Designing a minibinder against a HigA family antidote protein

The surface this binder covers is mostly helical, a patch of hydrophobic side chains bordered by acidic residues and loops. It belongs to a bacterial addiction module antidote protein of the HigA family. Every structure and binding outcome here comes from computation, not measurement.

Target sequence: MKETRIPPVHPGEVLLEDFLKPLEISQYRLAKEMKVYPRKINEIVLRKRSITADTALRLSRYFGTSAELWMNLQALYDLEKTRDEIEEKVEREVAPLVRDKLNLVPA

Starting binder, 90 residues: MSKVELSKEELELAKKSYKEFKKNPSKRNPVHLLVELAKREGLSKKGIAKAIEIFYLEGYPYPNPGISEETFIEIAKKMLEIIRELKKKE

Backbone model:
């Protein structure tokens, strides 16, 4: 039985819903403390901008989390969004490296 | 398996969170429960942010929509374990 897949979560949704709102931190306050323009934070939250390594480092410094948290969330979002778009095509176009147990030593 | 048991109040919070998750899994995740439990334990805002990170790294917070209530309650026990370990460091 196939389960209904939960849609990929944009890291901006995570930032807004799981960090800013519960911790009662405004986007403006975050931008000020991170030394970035408020527009950058707003665009991330609105899912219009990706989290870059620079932003991830700033977020990690502010929240006391790792930069890898933010980079992994972004990478997962990008992968799952792309999977939704092209996975069937990729499966048709690209053969797996190993075809059977004997193809490693061709005669 | 978590060794942590939930109090009556913590169990009720977990059950409410489960109900909300089952109602709309695409817009809910258990991190809101984590934050509520952490606030009840008196964890600082910085501690809460760290707890969220640990929870993400150990299993991503968006469980399968078919998750049972029993399994969801085990997730809540893991949340409390994480929170209490961080509280000790404060």
């Amino acid at each position: 039985m196939k389960e209904t897949r939960i849609p990929p979560v944009h890291p901006g949704e995570v930032l807004l819903e799981d960090f800013l709102k519960p911790l009662e931190i405004s986007q403006y306050r975050l931008a000020k403390e991170m030394k970035v323009y408020p527009r950058k934070i707003n665009e991330i939250v609105l899912r219009k901008r990706s989290i870059t390594a620079d932003t991830a480092l700033r977020l990690s410094r502010y929240f006391g989390t790792s930069a890898e948290l933010w980079m992994n969330l972004q990478a997962l979002y990008d992968l799952e969004k792309t999977r939704d778009e092209i996975e069937e095509k990729v499966e048709r176009e690209v053969a797996p490296l190993v075809r059977d147990k004997l193809n490693l030593v061709p005669a | 398996m978590s060794k942590v048991e939930l109090s009556k109040e913590e169990l009720e919070l977990a059950k409410k969170s489960y109900k909300e998750f089952k109602k709309n899994p695409s817009k809910r995740n258990p991190v809101h429960l984590l934050v509520e439990l952490a606030k009840r334990e008196g964890l600082s805002k910085k501690g809460i942010a760290k707890a969220i990170e640990i929870f993400y790294l150990e299993g991503y917070p968006y469980p399968n929509p078919g998750i049972s209530e029993e399994t969801f309650i085990e997730i809540a026990k893991k949340m409390l374990e994480i929170i209490r370990e961080l509280k000790k460091k404060e």

The binder's helix 3 lays I48, A49 and I52 against target F19, L23 and F63, while its E53 and Y56 hydrogen-bond to target S66 and D18, respectively. Helix 2 covers target D18 and P22. Each candidate adds binder mutations to the working design, the best so far, and is compared with it. Only improvements are carried forward.

Would you expect P25Y+V31Y+P63F+P65Y to loosen the binder's hold on the target?

Result: Yes, the predicted hold loosens, and no reliable pose emerges. Binder V31 originally rests on target D18, and the three prolines lie at or near target I6. Aromatic rings may crowd these sites, and losing prolines may slacken the loops.

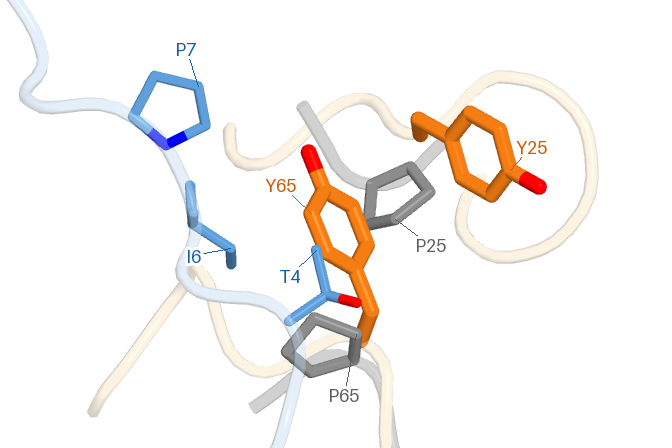
P65Y and P25Y overlaid on the earlier pose near target T4, I6 and P7, with old side chains gray, new ones orange and target residues blue. These views use one predicted model apiece and draw its polar contacts as dashes; the text goes by what most predictions agree on, which may be fewer bonds.

Does binding get worse or better with S26Y+Y56K?

Result: Most likely neither, by prediction. Binder residue 26 still touches target P7. K56 gives up the tyrosine's packing against target L69 and L73 but trades its hydrogen bond to target D18 for a salt bridge. That pairing, with another between binder K39 and target E24, may offset the loss.

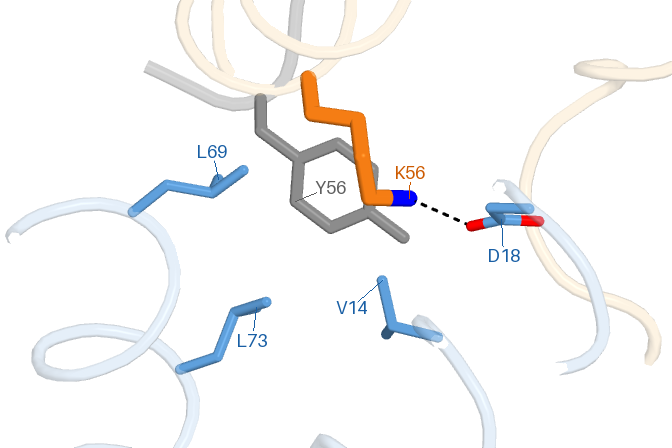
Y56K among target V14, D18, L69 and L73.

True or false: V31I+H32E+K45L+A49V would cost the binder some binding.

Result: True, predicted binding is lost, and the pose becomes uncertain. H32E puts an acid where the histidine grazes target E17 and D18, while A49V adds branching against target F19 and F63. Repulsion and crowding are both plausible.

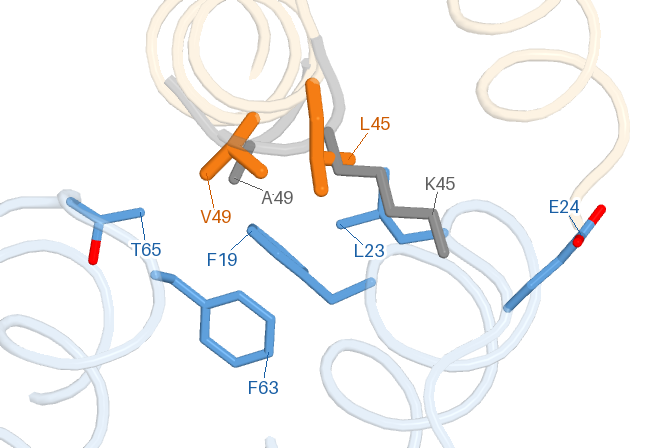
A49V and K45L near target F19, L23 and F63.

Consider E53T+Y60I. Does it raise, lower or preserve binding?

Result: It lowers predicted binding, leaving no dependable pose. Binder E53 hydrogen-bonds to both the backbone and side chain of target S66, which threonine is probably too short to do. Binder Y60 has no lasting target contact, though its replacement could affect the fold.

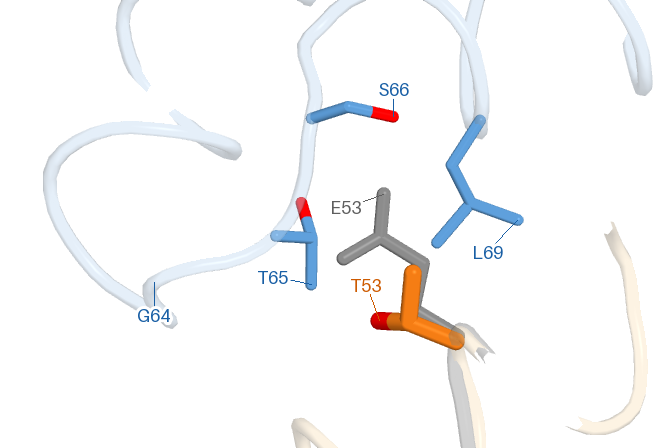
E53T beside target T65, S66 and L69.

Would you expect V31K+E53L to loosen the hold?

Result: Yes, the modelled hold loosens, and the binder cannot be placed with confidence. Lysine might pair with target D18, but leucine has no polar group to reproduce the glutamate's bonds to target S66, a likely cost.

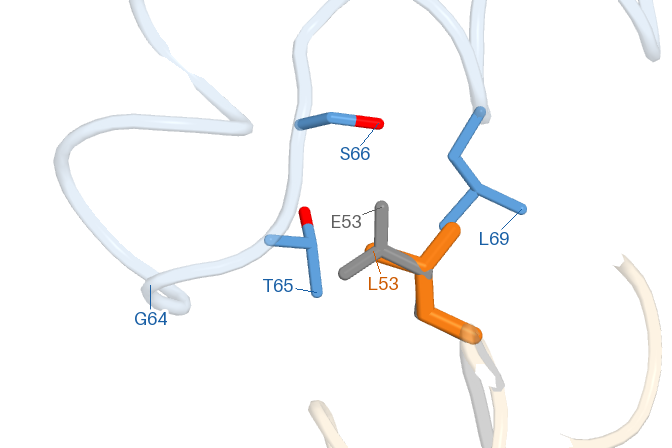
E53L overlaid on the earlier pose near target T65, S66 and L69.

Is binding worse or better with I52M+E53T?

Result: Far worse, according to the prediction, with no settled pose. Binder E53 is again shortened, and binder I52, which sits against target F19, becomes a more flexible methionine. Disturbing neighboring polar and hydrophobic contacts together may explain the size of the drop.

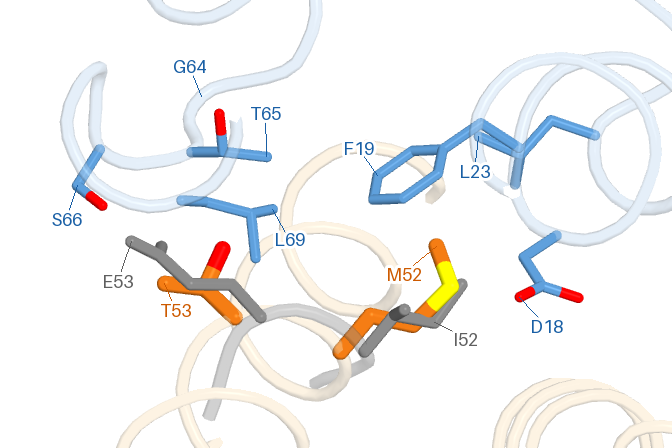
E53T and I52M near target F19, S66 and L69.

True or false: S44T+G47M+Y62P+G66E would sacrifice some binding.

Result: False; predicted binding is retained. Binder positions 44, 47 and 66 make no persistent target contact before or after. Binder residue 62 stops resting on target V9 and only brushes target I6, suggesting that its ring is dispensable.

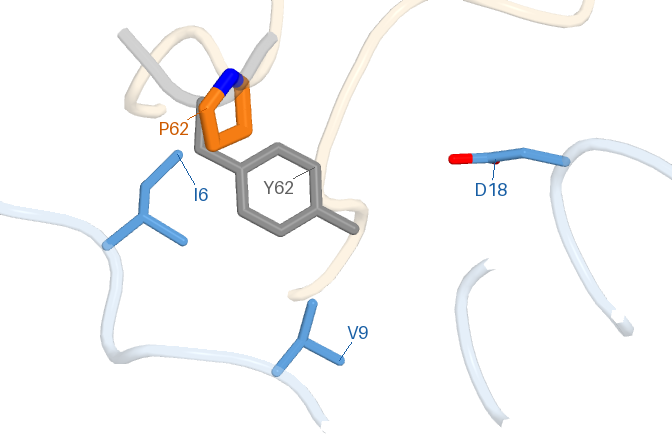
Binder Y62P near target I6, V9 and D18.

Consider K46R+E58R. Does binding rise, fall or hold steady?

Result: Predicted binding rises, and this becomes the working design. Binder K46 only skims target F63 and G64, whereas R46 lies against F63 and hydrogen-bonds to the backbone of target R61 and Y62. Arginine's broad, hydrogen-donating tip suits the carbonyls exposed at a helix end. That is the likelier explanation, although R58, without engaging the target, could help indirectly.

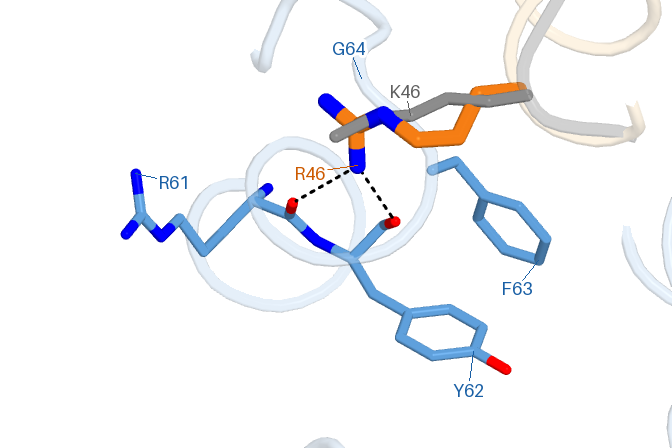
K46R beside target R61, Y62, F63 and G64.

Would you expect K39N+I48E to weaken the binder's grip?

Result: Yes, the predicted grip is far weaker. The shorter N39 loses the lysine's hydrogen bond to the backbone of target P22. Binder E48 still meets target L23, but pressing a charge against leucine probably strips away water without supplying a polar partner.

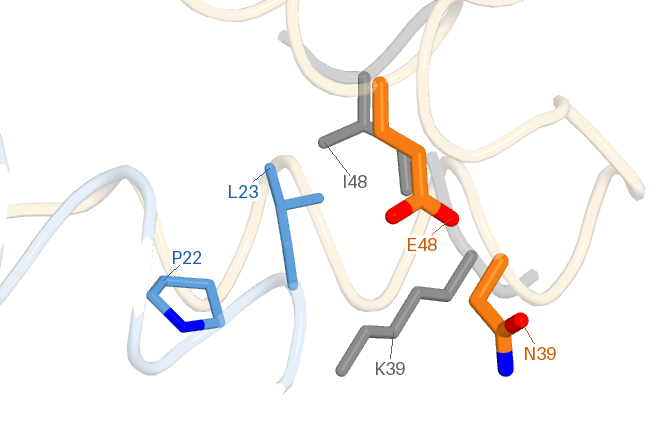
I48E and K39N beside target P22 and L23.

Does binding get worse or better with S26T+A49R+E53W+Y56R?

Result: Worse, most likely, and the modelled binder adopts a different pose. Its residue 49 leaves target F19 and F63 for a salt bridge with E13. Binder W53 moves to target V9, V14, D18 and L73, and binder R56 pairs with target E80. These new contacts apparently cannot replace the original seating of helix 3.

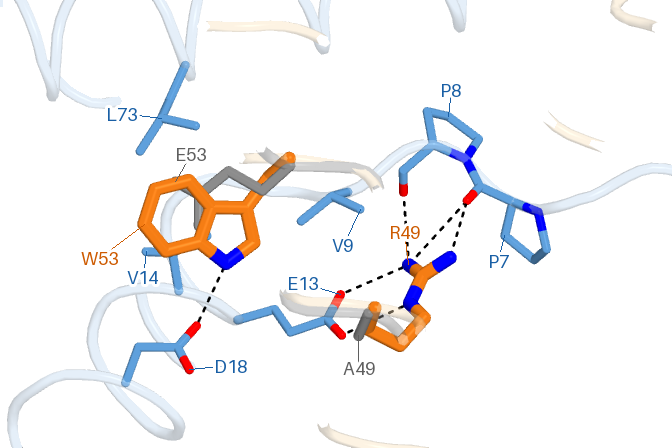
E53W and A49R near target V9, E13, D18 and L73, with the old binder overlaid on the new pose.

True or false: V35M+K39T+E53F+N64R would cost some binding.

Result: True, and the predicted loss is large, with no trustworthy pose. The side chains that hydrogen-bond to target P22 and S66 both go, and the valine resting on P22 is enlarged. Helices 2 and 3 of the binder may lose their footing together.

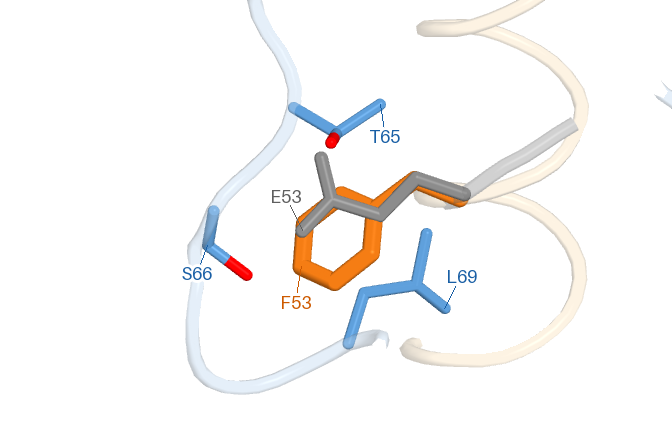
E53F overlaid on the earlier pose near target T65, S66 and L69.

Consider R28N+K39I+A49E+Y56N. Does it raise, lower or preserve binding?

Result: It sharply lowers computed binding, and the pose is unresolved. In the working design, R28 forms a salt bridge with target D18, Y56 hydrogen-bonds to the same acid, and K39 bonds to target P22. All are replaced, while A49E aims a charge at target F19 and F63. Any of these could contribute.

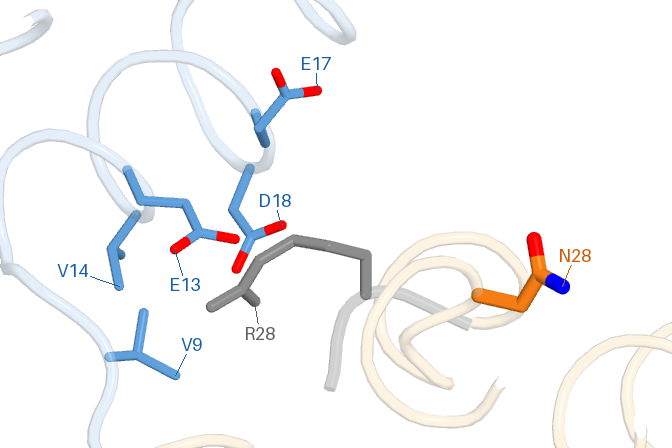
R28N overlaid on the earlier pose near target E13, E17 and D18.

Would you expect K27R+Y62E to loosen the hold?

Result: Yes, it is predicted to loosen. Binder R27 gains packing against target I6 and V9, while binder residue 62 loses its faint touch on V9. Elsewhere, binder R46 loses its bond to the backbone of target R61. These mixed changes do not clearly explain the decline.

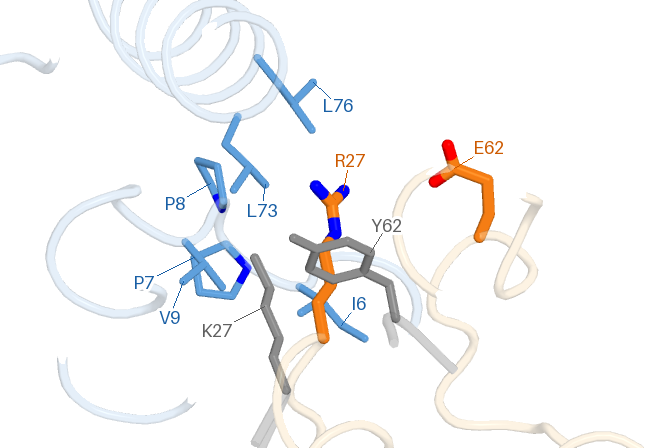
Binder K27R and Y62E near target I6, P7 and V9.

Is binding worse or better with S26I+P61A+Y62P+M79A?

Result: Better, by prediction, so all four mutations join the working design. Binder I26 just grazes target E13, the other three make no consistent contact, and binder P65 regains its earlier packing against target I6. The contacts explain little; a change in loop shape is one possibility.

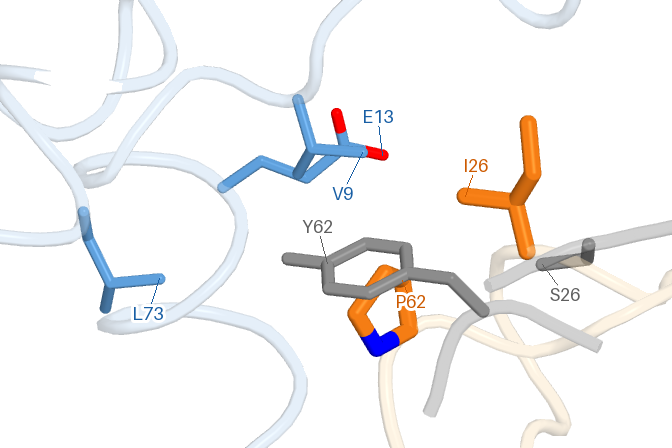
Binder S26I and Y62P near target V9, E13 and L73.

True or false: N29D+R46I would give up some binding.

Result: True, predicted binding falls. Binder N29 hydrogen-bonds to target D18, whereas D29 sets one negative charge beside another. Binder I46 still touches target F63 and G64 but cannot make the arginine's backbone bonds. Both mutations remove polar pairings, so either may be responsible.

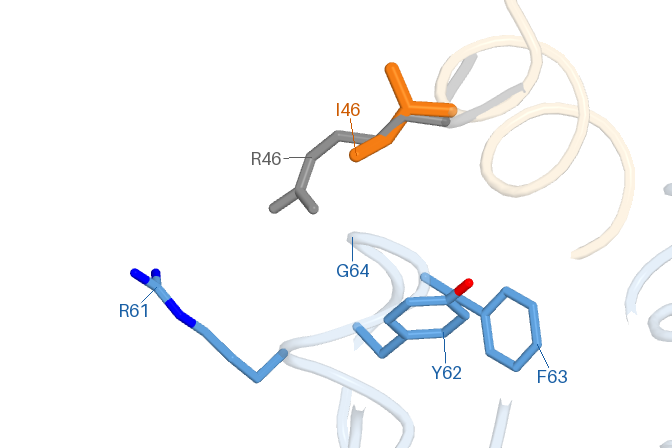
R46I beside target R61, Y62, F63 and G64.

Consider F55M+K78E. Does binding rise, fall or hold steady?

Result: Computed binding rises, and both mutations enter the working design. Neither position engages the target before or after, but binder H32 gains a hydrogen bond to target D18. Repacking within the binder may present helix 2 more favorably, though the contacts do not establish this.

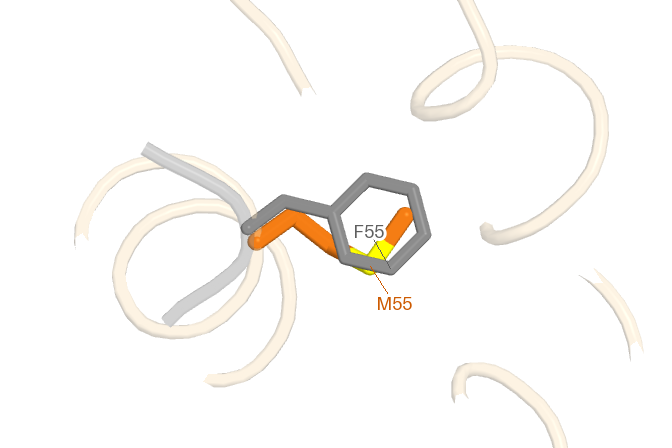
F55M, with no target residue close enough to be drawn.

Would you expect R46K+R58P to loosen the binder's hold?

Result: Yes, the predicted hold loosens greatly. Back as lysine, binder residue 46 loses its backbone bonds to target R61 and Y62 and scarcely reaches F63 and G64. Binder P58 stays off the target, but proline lacks a backbone hydrogen-bond donor and may distort helix 3.

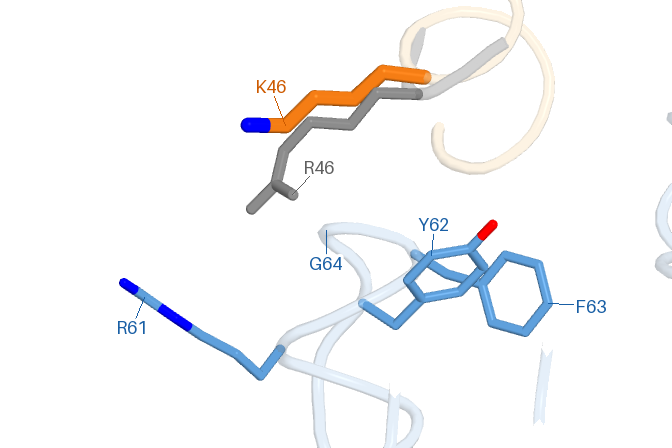
R46K beside target R61, Y62, F63 and G64.

Does binding get worse or better with K45M+I52Y+E53H+Y56V?

Result: Far worse, the prediction says, with no convincing pose. These mutations replace the side chains that hydrogen-bond to target L23, S66 and D18, and put a bulky ring where isoleucine meets target F19. The face of helix 3 probably no longer matches the target.

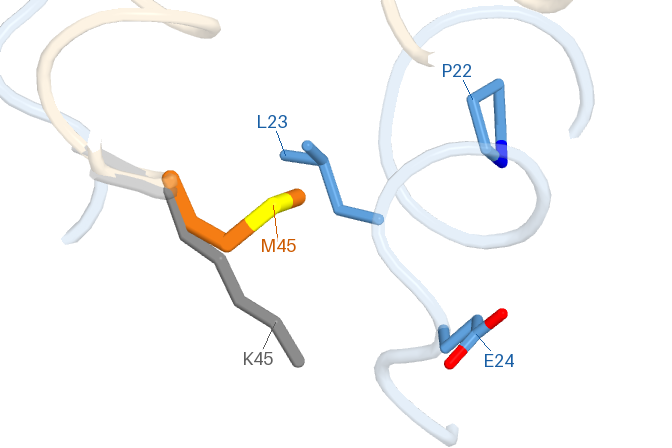
K45M overlaid on the earlier pose near target P22, L23 and E24.

The best design overall is S26I+K46R+F55M+E58R+P61A+Y62P+K78E+M79A. It is predicted to bind far better than the start, with a confidently modelled interface.

Final sequence: MSKVELSKEELELAKKSYKEFKKNPIKRNPVHLLVELAKREGLSKRGIAKAIEIMYLRGYAPPNPGISEETFIEIAKEALEIIRELKKKE

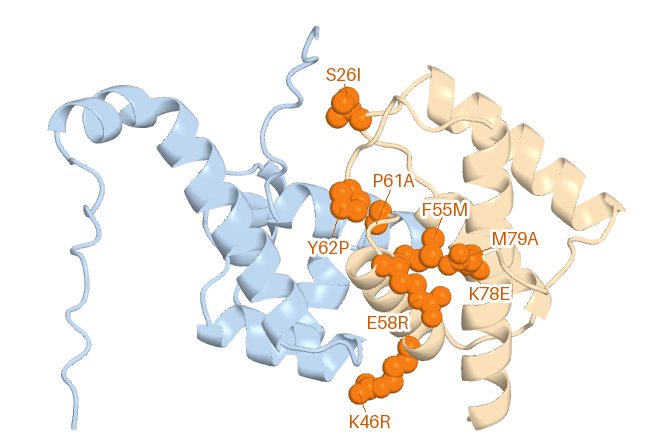
The final complex, with the target pale blue, the binder pale orange and side chains that differ from the start as orange spheres.

Because every candidate combines mutations, lessons about single positions are inferences. The predictions favor a hydrophobic center on the binder: I48 against target L23, a small A49 against F19 and F63, I52 against F19, and V35 against P22. Around it, they favor long polar side chains that reach the target's backbone: binder R46 to target R61 and Y62, E53 to S66, K39 to P22, and K45 to L23.

Target D18 is best served by hydrogen-bond donors, here binder N29, H32 and Y56, although lysine at 56 is tolerated in one combination. Positions outside the interface are also worth varying, since some predicted gains involve almost no direct contact.

The predictions disfavor acids facing the hydrophobic patch or target D18, added bulk at binder positions 49 and 52, proline in helix 3, and giving up binder R46. Most consistently, they favor keeping binder E53, since every candidate that replaces it fares worse.